# Changing a minibinder against a single-stranded DNA-binding protein

The starting design is a helical minibinder of 65 residues that rests its second and third helices against the strands and loops of its target, a single-stranded DNA-binding protein from Trichomonascaceae. Nothing here is measured: all structures and effects on binding are a model's predictions.

Target sequence: MLKTFARSFSSTSKRADLAKFTAIGRIGSDIEISTSKNNVQYVRYPLAVQTTKSETSWFNITVFDERAIDFMSQYLNRGSTVYVEADASMSNYTSTAGENRHSLQLVQSTISPIIYRNKREDVEGEANAEA

Starting design: SLEEKYAPLLTESERRPFYSMLELEREELEAEGYDEEEFEREYNKYVRSMAEGILDDREYREAQQ

The two are predicted to dock like this:
């Protein structure tokens, strides 16, 4: 009863080498869908990962998978706790000041919600205002 | 500027990732090809969101004590 779909090319299909990032953390910003110049939808969000009792590491995560984008934009809010897997690579570039910079690039491959958070409600424009 | 409004609300250890994440976003927005007005709008939205995210994280960390 299993359906078998034709394999599509995997742009991430590499030889034996692997670089994976895994973490549990909180989504650090509202989820907003962006569109590149090539009409590719994506989401970029910071992930907050507590590394010690008093220290948090922040990682920028990029999402291209359309189903993940739809899910995240509809159900996940800033402060939600998630488990994330991402493919890791280093991007090298020269800043406008002429400095060589190295940036960790993380492209999300898996997301699993752990704790949902309600949407942030900053609206105070109703007839009732409280000081 | 919005950076100048939020930076004083952050501790020194929070400012470091704040500025690092802002730098990454600036690079991404430049790669998107936004004009200057679009860039400023999108960048300032990110500045506010990132600062609020860091403050939310502070509360999370403190609640774990």
């Amino acid at each position: 009863m299993l359906k078998t779909f034709a394999r599509s090319f995997s742009s991430t299909s590499k030889r034996a080498d692997l670089a994976k990032f895994t973490a549990i953390g909180r989504i650090g910003s509202d989820i907003e869908i962006s569109t590149s110049k090539n009409n590719v939808q994506y989401v970029r969000y910071p992930l907050a990962v507590q590394t010690t009792k008093s220290e948090t590491s922040w990682f920028n995560i990029t999402v291209f998978d359309e189903r993940a984008i739809d899910f995240m934009s509809q159900y996940l809010n800033r402060g939600s706790t998630v488990y994330v897997e991402a493919d890791a690579s280093m991007s090298n570039y020269t800043s406008t000041a002429g400095e060589n910079r190295h940036s960790l690039q993380l492209v999300q491959s898996t997301i699993s919600p752990i704790i949902y958070r309600n949407k942030r409600e900053d609206v105070e424009g109703e007839a009732n205002a409280e000081a | 500027s919005l950076e100048e409004k939020y930076a004083p609300l952050l501790t020194e250890s929070e400012r470091r990732p704040f500025y690092s994440m802002l730098e990454l976003e600036r690079e991404e927005l430049e790669a998107e090809g936004y004009d200057e007005e679009e860039f400023e709008r999108e960048y300032n939205k990110y500045v506010r969101s990132m600062a609020e995210g860091i403050l939310d994280d502070r509360e999370y960390r403190e609640a774990q004590q």

The binder's Pro17, Met21, Met50, Ile54 and Asp57 gather around the target's Trp58. Its Glu23, Glu28, Glu52, Asp56 and Asp57 form salt bridges with target arginines. Each variant alters the parent sequence, meaning the best binder design so far.

## Methionine in place of Gln64

What is the verdict on methionine in place of Gln64?

Strongly detrimental, the model predicts. Gln64, at the end of helix 3, hydrogen-bonds to the target's Gln50, which methionine is poorly equipped to do. The variant cannot be placed reliably on the target, so that explanation is tentative.

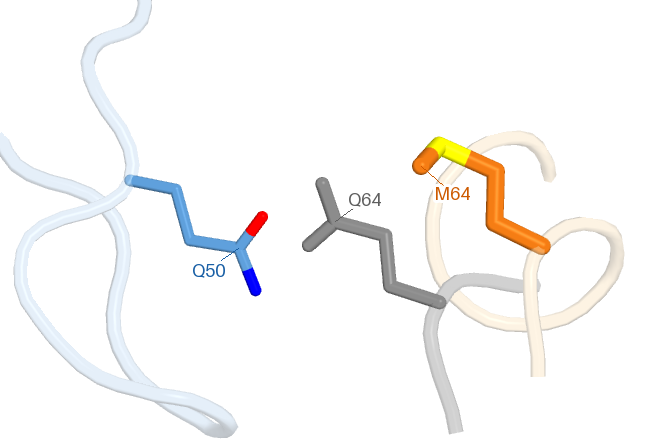
Methionine (orange) in place of Gln64 (gray), with the target's Gln50 (blue). Each close-up shows one of several predicted models, with close polar atoms joined by dashes; the description keeps to bonds found in a majority of the models.

## Tyrosine in place of Glu25

With tyrosine in place of Glu25, does the binder become less sticky?

Yes, it is predicted to be less sticky. Glu25 in helix 2 only grazes the target's Arg44, while tyrosine lies against it. The added contact may not repay the loss of negative charge near an arginine.

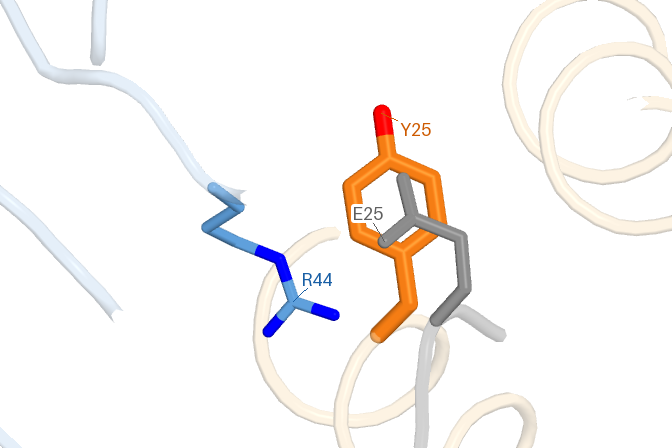
Tyrosine in place of Glu25, with the target's Arg44.

## Methionine in place of Glu28, alanine in place of Gly53

Does this variant retain, exceed or fall short of the parent sequence's binding?

Its predicted binding exceeds it, and both changes are carried forward. Met28 trades a salt bridge with the target's Arg44 for packing against Tyr42 and Arg44. Ala53 settles onto the target's Gly28 and Trp58, which glycine hardly reaches, and alanine generally suits helices better. Neither change can be credited alone.

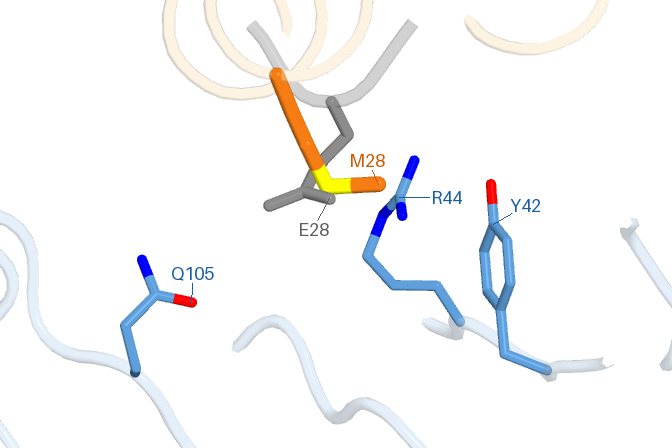
Methionine in place of Glu28, with the target's Tyr42, Arg44 and Gln105.

## Phenylalanine in place of Ile54, arginine in place of Tyr60

In short, what is this pair's expected effect on binding?

Essentially none, so the parent sequence stays. Phe54 meets the target's Trp58 as isoleucine does. Arg60 hydrogen-bonds to the target's Gln50 but puts positive charge beside Arg26. Elsewhere the binder gains contact with the target's Tyr42, while its Pro17 leaves Trp58. Gains and losses may cancel.

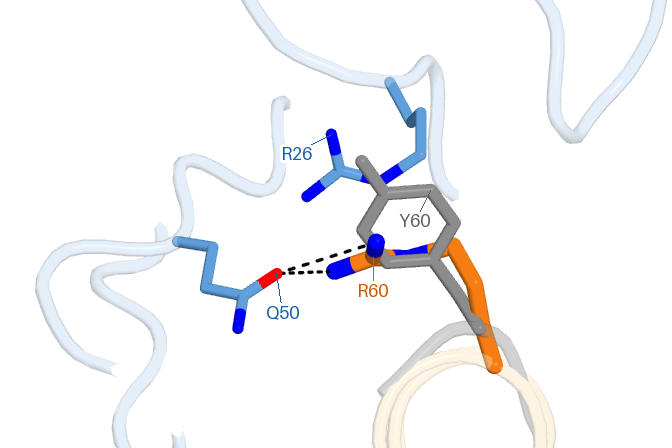
Arginine in place of Tyr60, with the target's Arg26 and Gln50.

## Glutamate in place of Ala53

Where does glutamate in place of Ala53 land relative to the parent sequence?

Far below it in predicted binding. Glutamate still touches the target's Gly28 and Trp58, but probably forces bulk and charge into a spot suited to a methyl group. The binder's Glu38 also loses its salt bridge to the target's Lys37.

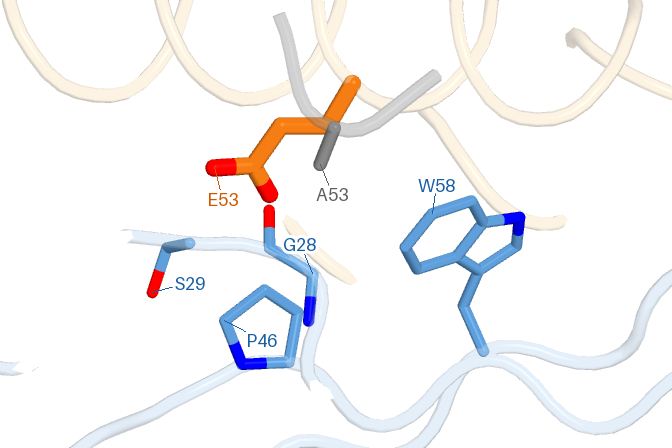
Glutamate in place of Ala53, with the target's Gly28, Ser29, Pro46 and Trp58.

## Tyrosine in place of Glu38, isoleucine in place of Ala53

What is the verdict on these helix 3 changes?

They are predicted to be severely detrimental, and no trustworthy arrangement of the complex emerges. Tyrosine cannot keep the salt bridge to the target's Lys37, and branched isoleucine may crowd its Gly28 and Trp58. Either could be responsible.

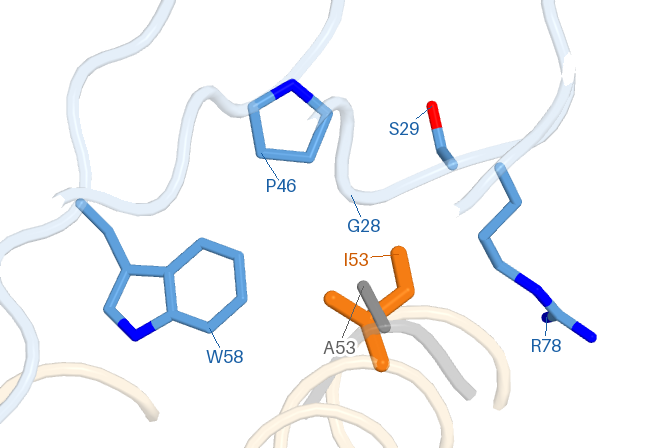
Isoleucine in place of Ala53, with target residues including Gly28 and Trp58.

## Leucine in place of Met21

Does leucine in place of Met21 loosen the binder's hold?

Yes, the modelled hold is weaker. Methionine stretches from helix 2 across the target's Trp58, Phe59 and Asn60, whereas leucine keeps only Trp58, probably for lack of reach. The binder's Tyr34 and Glu38 also lose contact with the target's Lys37.

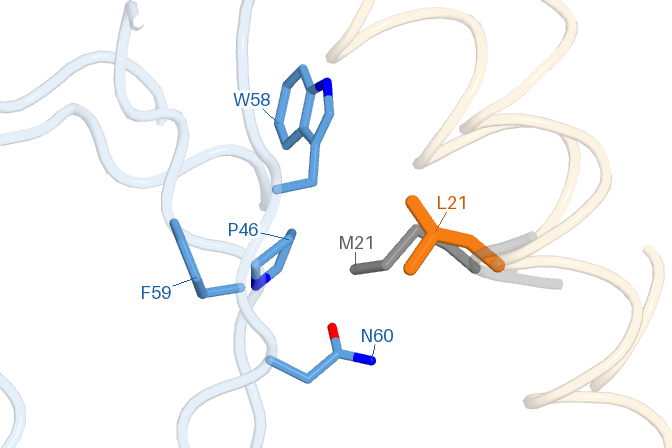
Leucine in place of Met21, with the target's Pro46, Trp58, Phe59 and Asn60.

## Isoleucine in place of Met21, alanine in place of Glu32

Does this variant match, surpass or fall short of the parent sequence?

Its computed binding falls far short. Ile21 merely brushes the target's Trp58 and Asn60, again suggesting that branching fits poorly here. Binder position 32 makes little contact before or after, though its share cannot be separated. The binder's Tyr34 and Glu38 again let go of the target's Lys37.

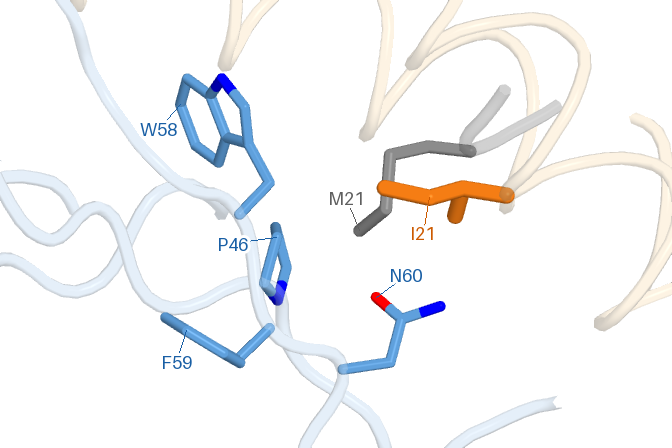
Isoleucine in place of Met21, with the target's Pro46, Trp58, Phe59 and Asn60.

## Glutamine in place of Met28

Briefly, how is glutamine in place of Met28 expected to affect binding?

Hardly at all, and methionine stays. Packing against the target's Tyr42 and Arg44 gives way to hydrogen bonds with Arg44 and Gln105, while the binder's Asp56 gains a salt bridge to the target's Arg120. The trade appears even.

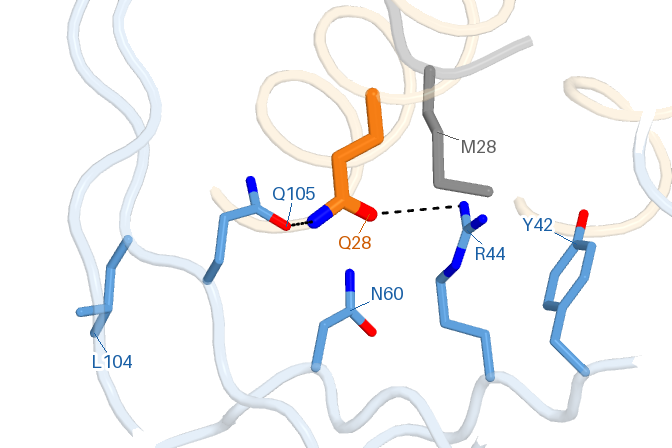
Glutamine in place of Met28, with target residues including Tyr42, Arg44 and Gln105.

## Proline in place of Lys45, leucine in place of Glu52

Where does this variant stand against the parent sequence?

On par in the predictions, and it is not kept. Salt bridges to the target's Glu32 and Arg78 disappear, and neither new residue makes lasting contact. Proline also tends to disturb helices. A new bridge from the binder's Asp56 to the target's Arg120 may compensate, but the contacts do not fully explain this tolerance.

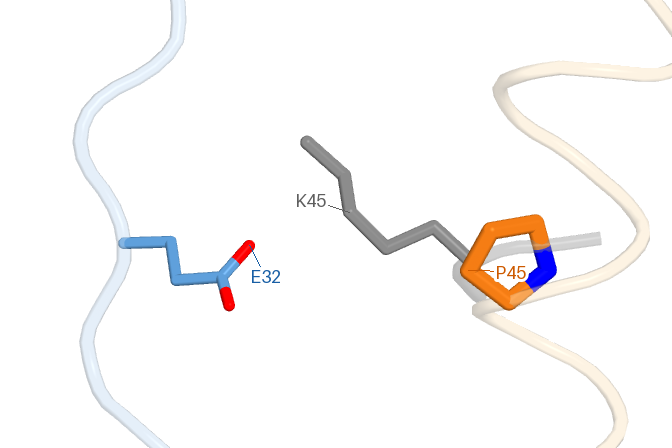
Proline in place of Lys45, with the target's Glu32.

## Isoleucine in place of Asp56, histidine in place of Tyr60

What is the verdict on this pair?

Neutral for predicted binding, so neither is adopted. Ile56 leans against the target's Arg78 instead of pairing with its charge, and His60 rests on Arg26 as tyrosine does. The binder's Arg61 adds contact with the target's Gln50. Both helix 3 positions seem accommodating.

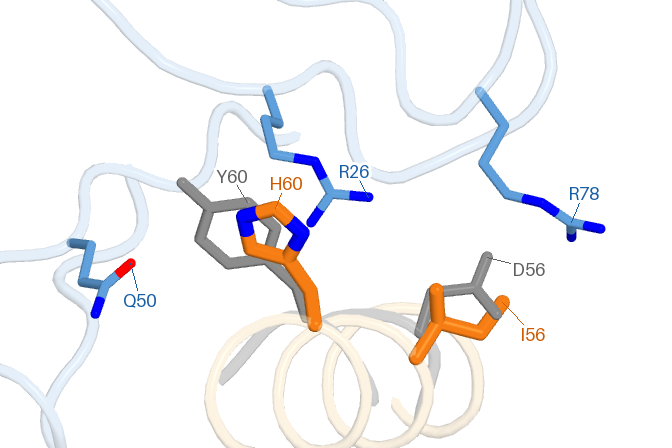
Histidine in place of Tyr60 and isoleucine in place of Asp56, with the target's Arg26, Gln50 and Arg78.

## Glutamate in place of both Pro17 and Arg61

With these glutamates, does the binder become less sticky?

Yes, much less, according to the model. Glu17 still meets the target's Trp58, Glu61 hydrogen-bonds to Thr56 where arginine only skims the surface, and further contacts appear elsewhere. These contacts do not explain the drop, though a charge against the tryptophan ring may be costly.

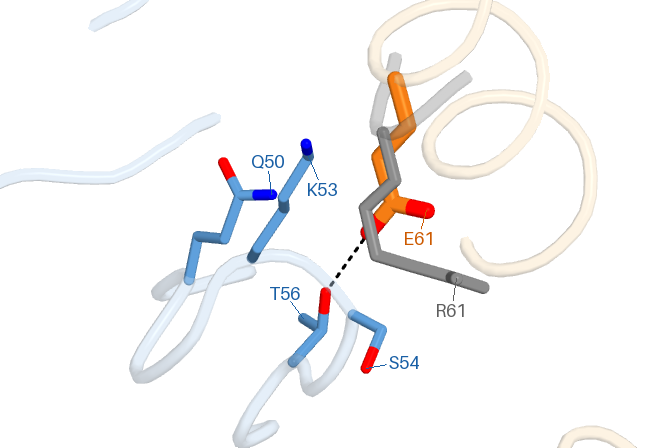
Glutamate in place of Arg61, with the target's Gln50, Lys53, Ser54 and Thr56.

## Aspartate in place of Ala53

Does aspartate in place of Ala53 preserve, raise or lower binding?

It lowers predicted binding sharply, leaving the binder's placement uncertain. Alanine nestles against the target's Gly28 and Trp58. Every larger residue tried here appears in a much poorer variant, which suggests limited room, with buried charge a possible further cost.

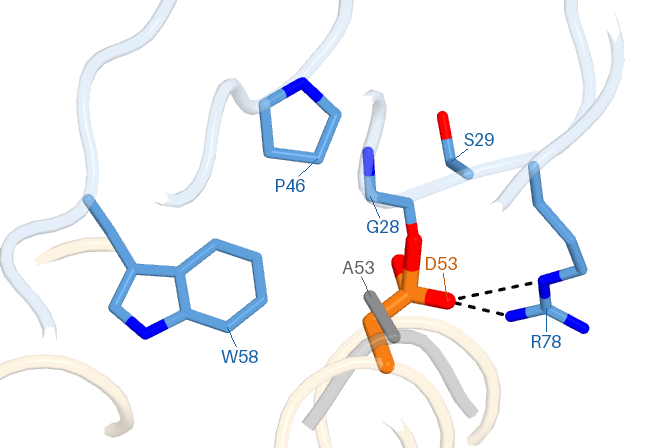
Aspartate in place of Ala53, with target residues including Gly28 and Trp58.

## Glutamine in place of Glu27

What is the expected effect of glutamine in place of Glu27?

It is expected to enhance binding, and it joins the parent sequence. This helix 2 residue stays against the target's Tyr93 but loses its hydrogen bond to it. A neutral amide may sit more comfortably beside the ring, although the contacts alone do not explain the gain.

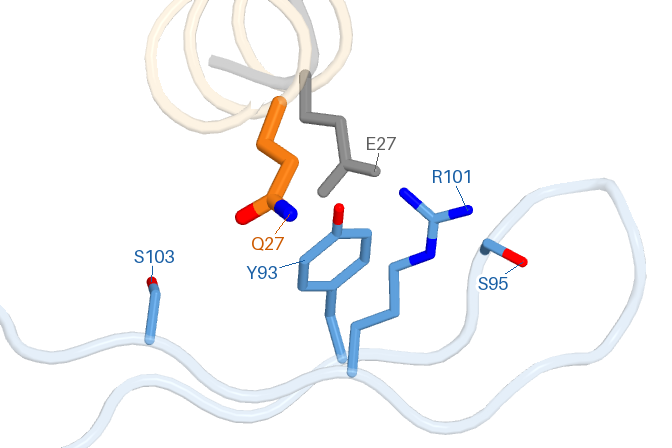
Glutamine in place of Glu27, with the target's Tyr93, Ser95, Arg101 and Ser103.

## Tryptophan in place of Tyr46

Where does tryptophan in place of Tyr46 land relative to the parent sequence?

Level with it in computed binding, so tyrosine remains. Tyrosine scarcely reaches the target's Asn60, while the larger ring spreads over Arg44, Tyr45, Pro46 and Asn60. Other contacts form too, but the binder's Glu32 releases the target's Ser36 and Lys37, perhaps offsetting them.

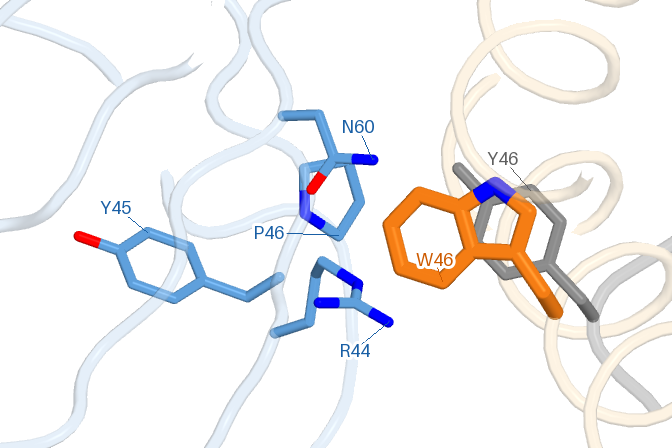
Tryptophan in place of Tyr46, with the target's Arg44, Tyr45, Pro46 and Asn60.

## Methionine in place of Ser49

What is the verdict on methionine in place of Ser49?

Beneficial, the model predicts, and the change is kept. Serine in helix 3 makes only glancing contact with the target's Ser29. Methionine lies against both Ser29 and Pro46, plausibly extending the nonpolar patch around Trp58.

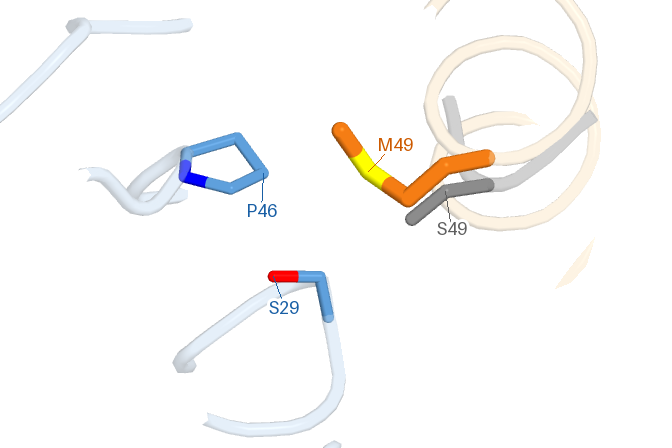
Methionine in place of Ser49, with the target's Ser29 and Pro46.

## What this target wants from a binder

The best design overall: SLEEKYAPLLTESERRPFYSMLELERQMLEAEGYDEEEFEREYNKYVRMMAEAILDDREYREAQQ

It carries Gln27, Met28, Met49 and Ala53. Its predicted binding is far better than the starting design's, and its interface is modelled with confidence.

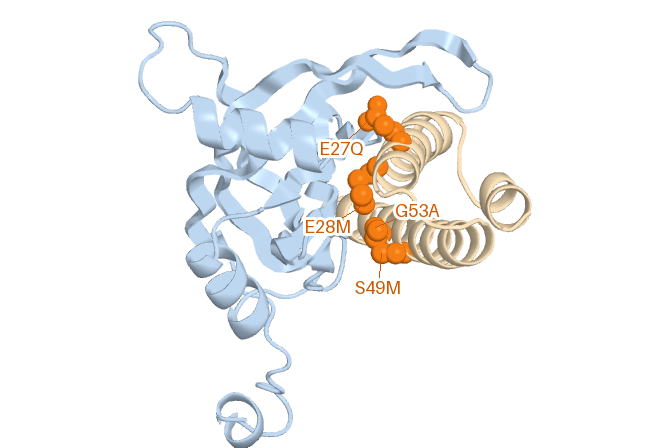
The final complex, with the target pale blue, the binder pale orange and side chains that differ from the start as orange spheres.

The predictions favor a close-fitting, largely nonpolar surface over the target's Trp58 and Pro46, supplied by the binder's Pro17, Met21, Met49, Met50, Ala53 and Ile54. Long, flexible methionine does best among the residues tried at 21 and 49, and small alanine suits 53. Neutral glutamine is preferred at 27, where it ends up against the target's Tyr93 and hydrogen-bonded to Ser103. Position 28 accepts methionine or glutamine.

Polar contacts surround this center: the binder's Asp57, never varied, pairs with the target's Arg26, and its Gln64 hydrogen-bonds to the target's Gln50. The salt bridges from binder positions 45, 52 and 56 appear replaceable.

The predictions argue against larger or charged residues at 53, branched ones at 21, tyrosine at 25, methionine at 64, and glutamates at 17 and 61 together. They favor side chains that fit the local space and chemistry, since added contact alone often brings no gain.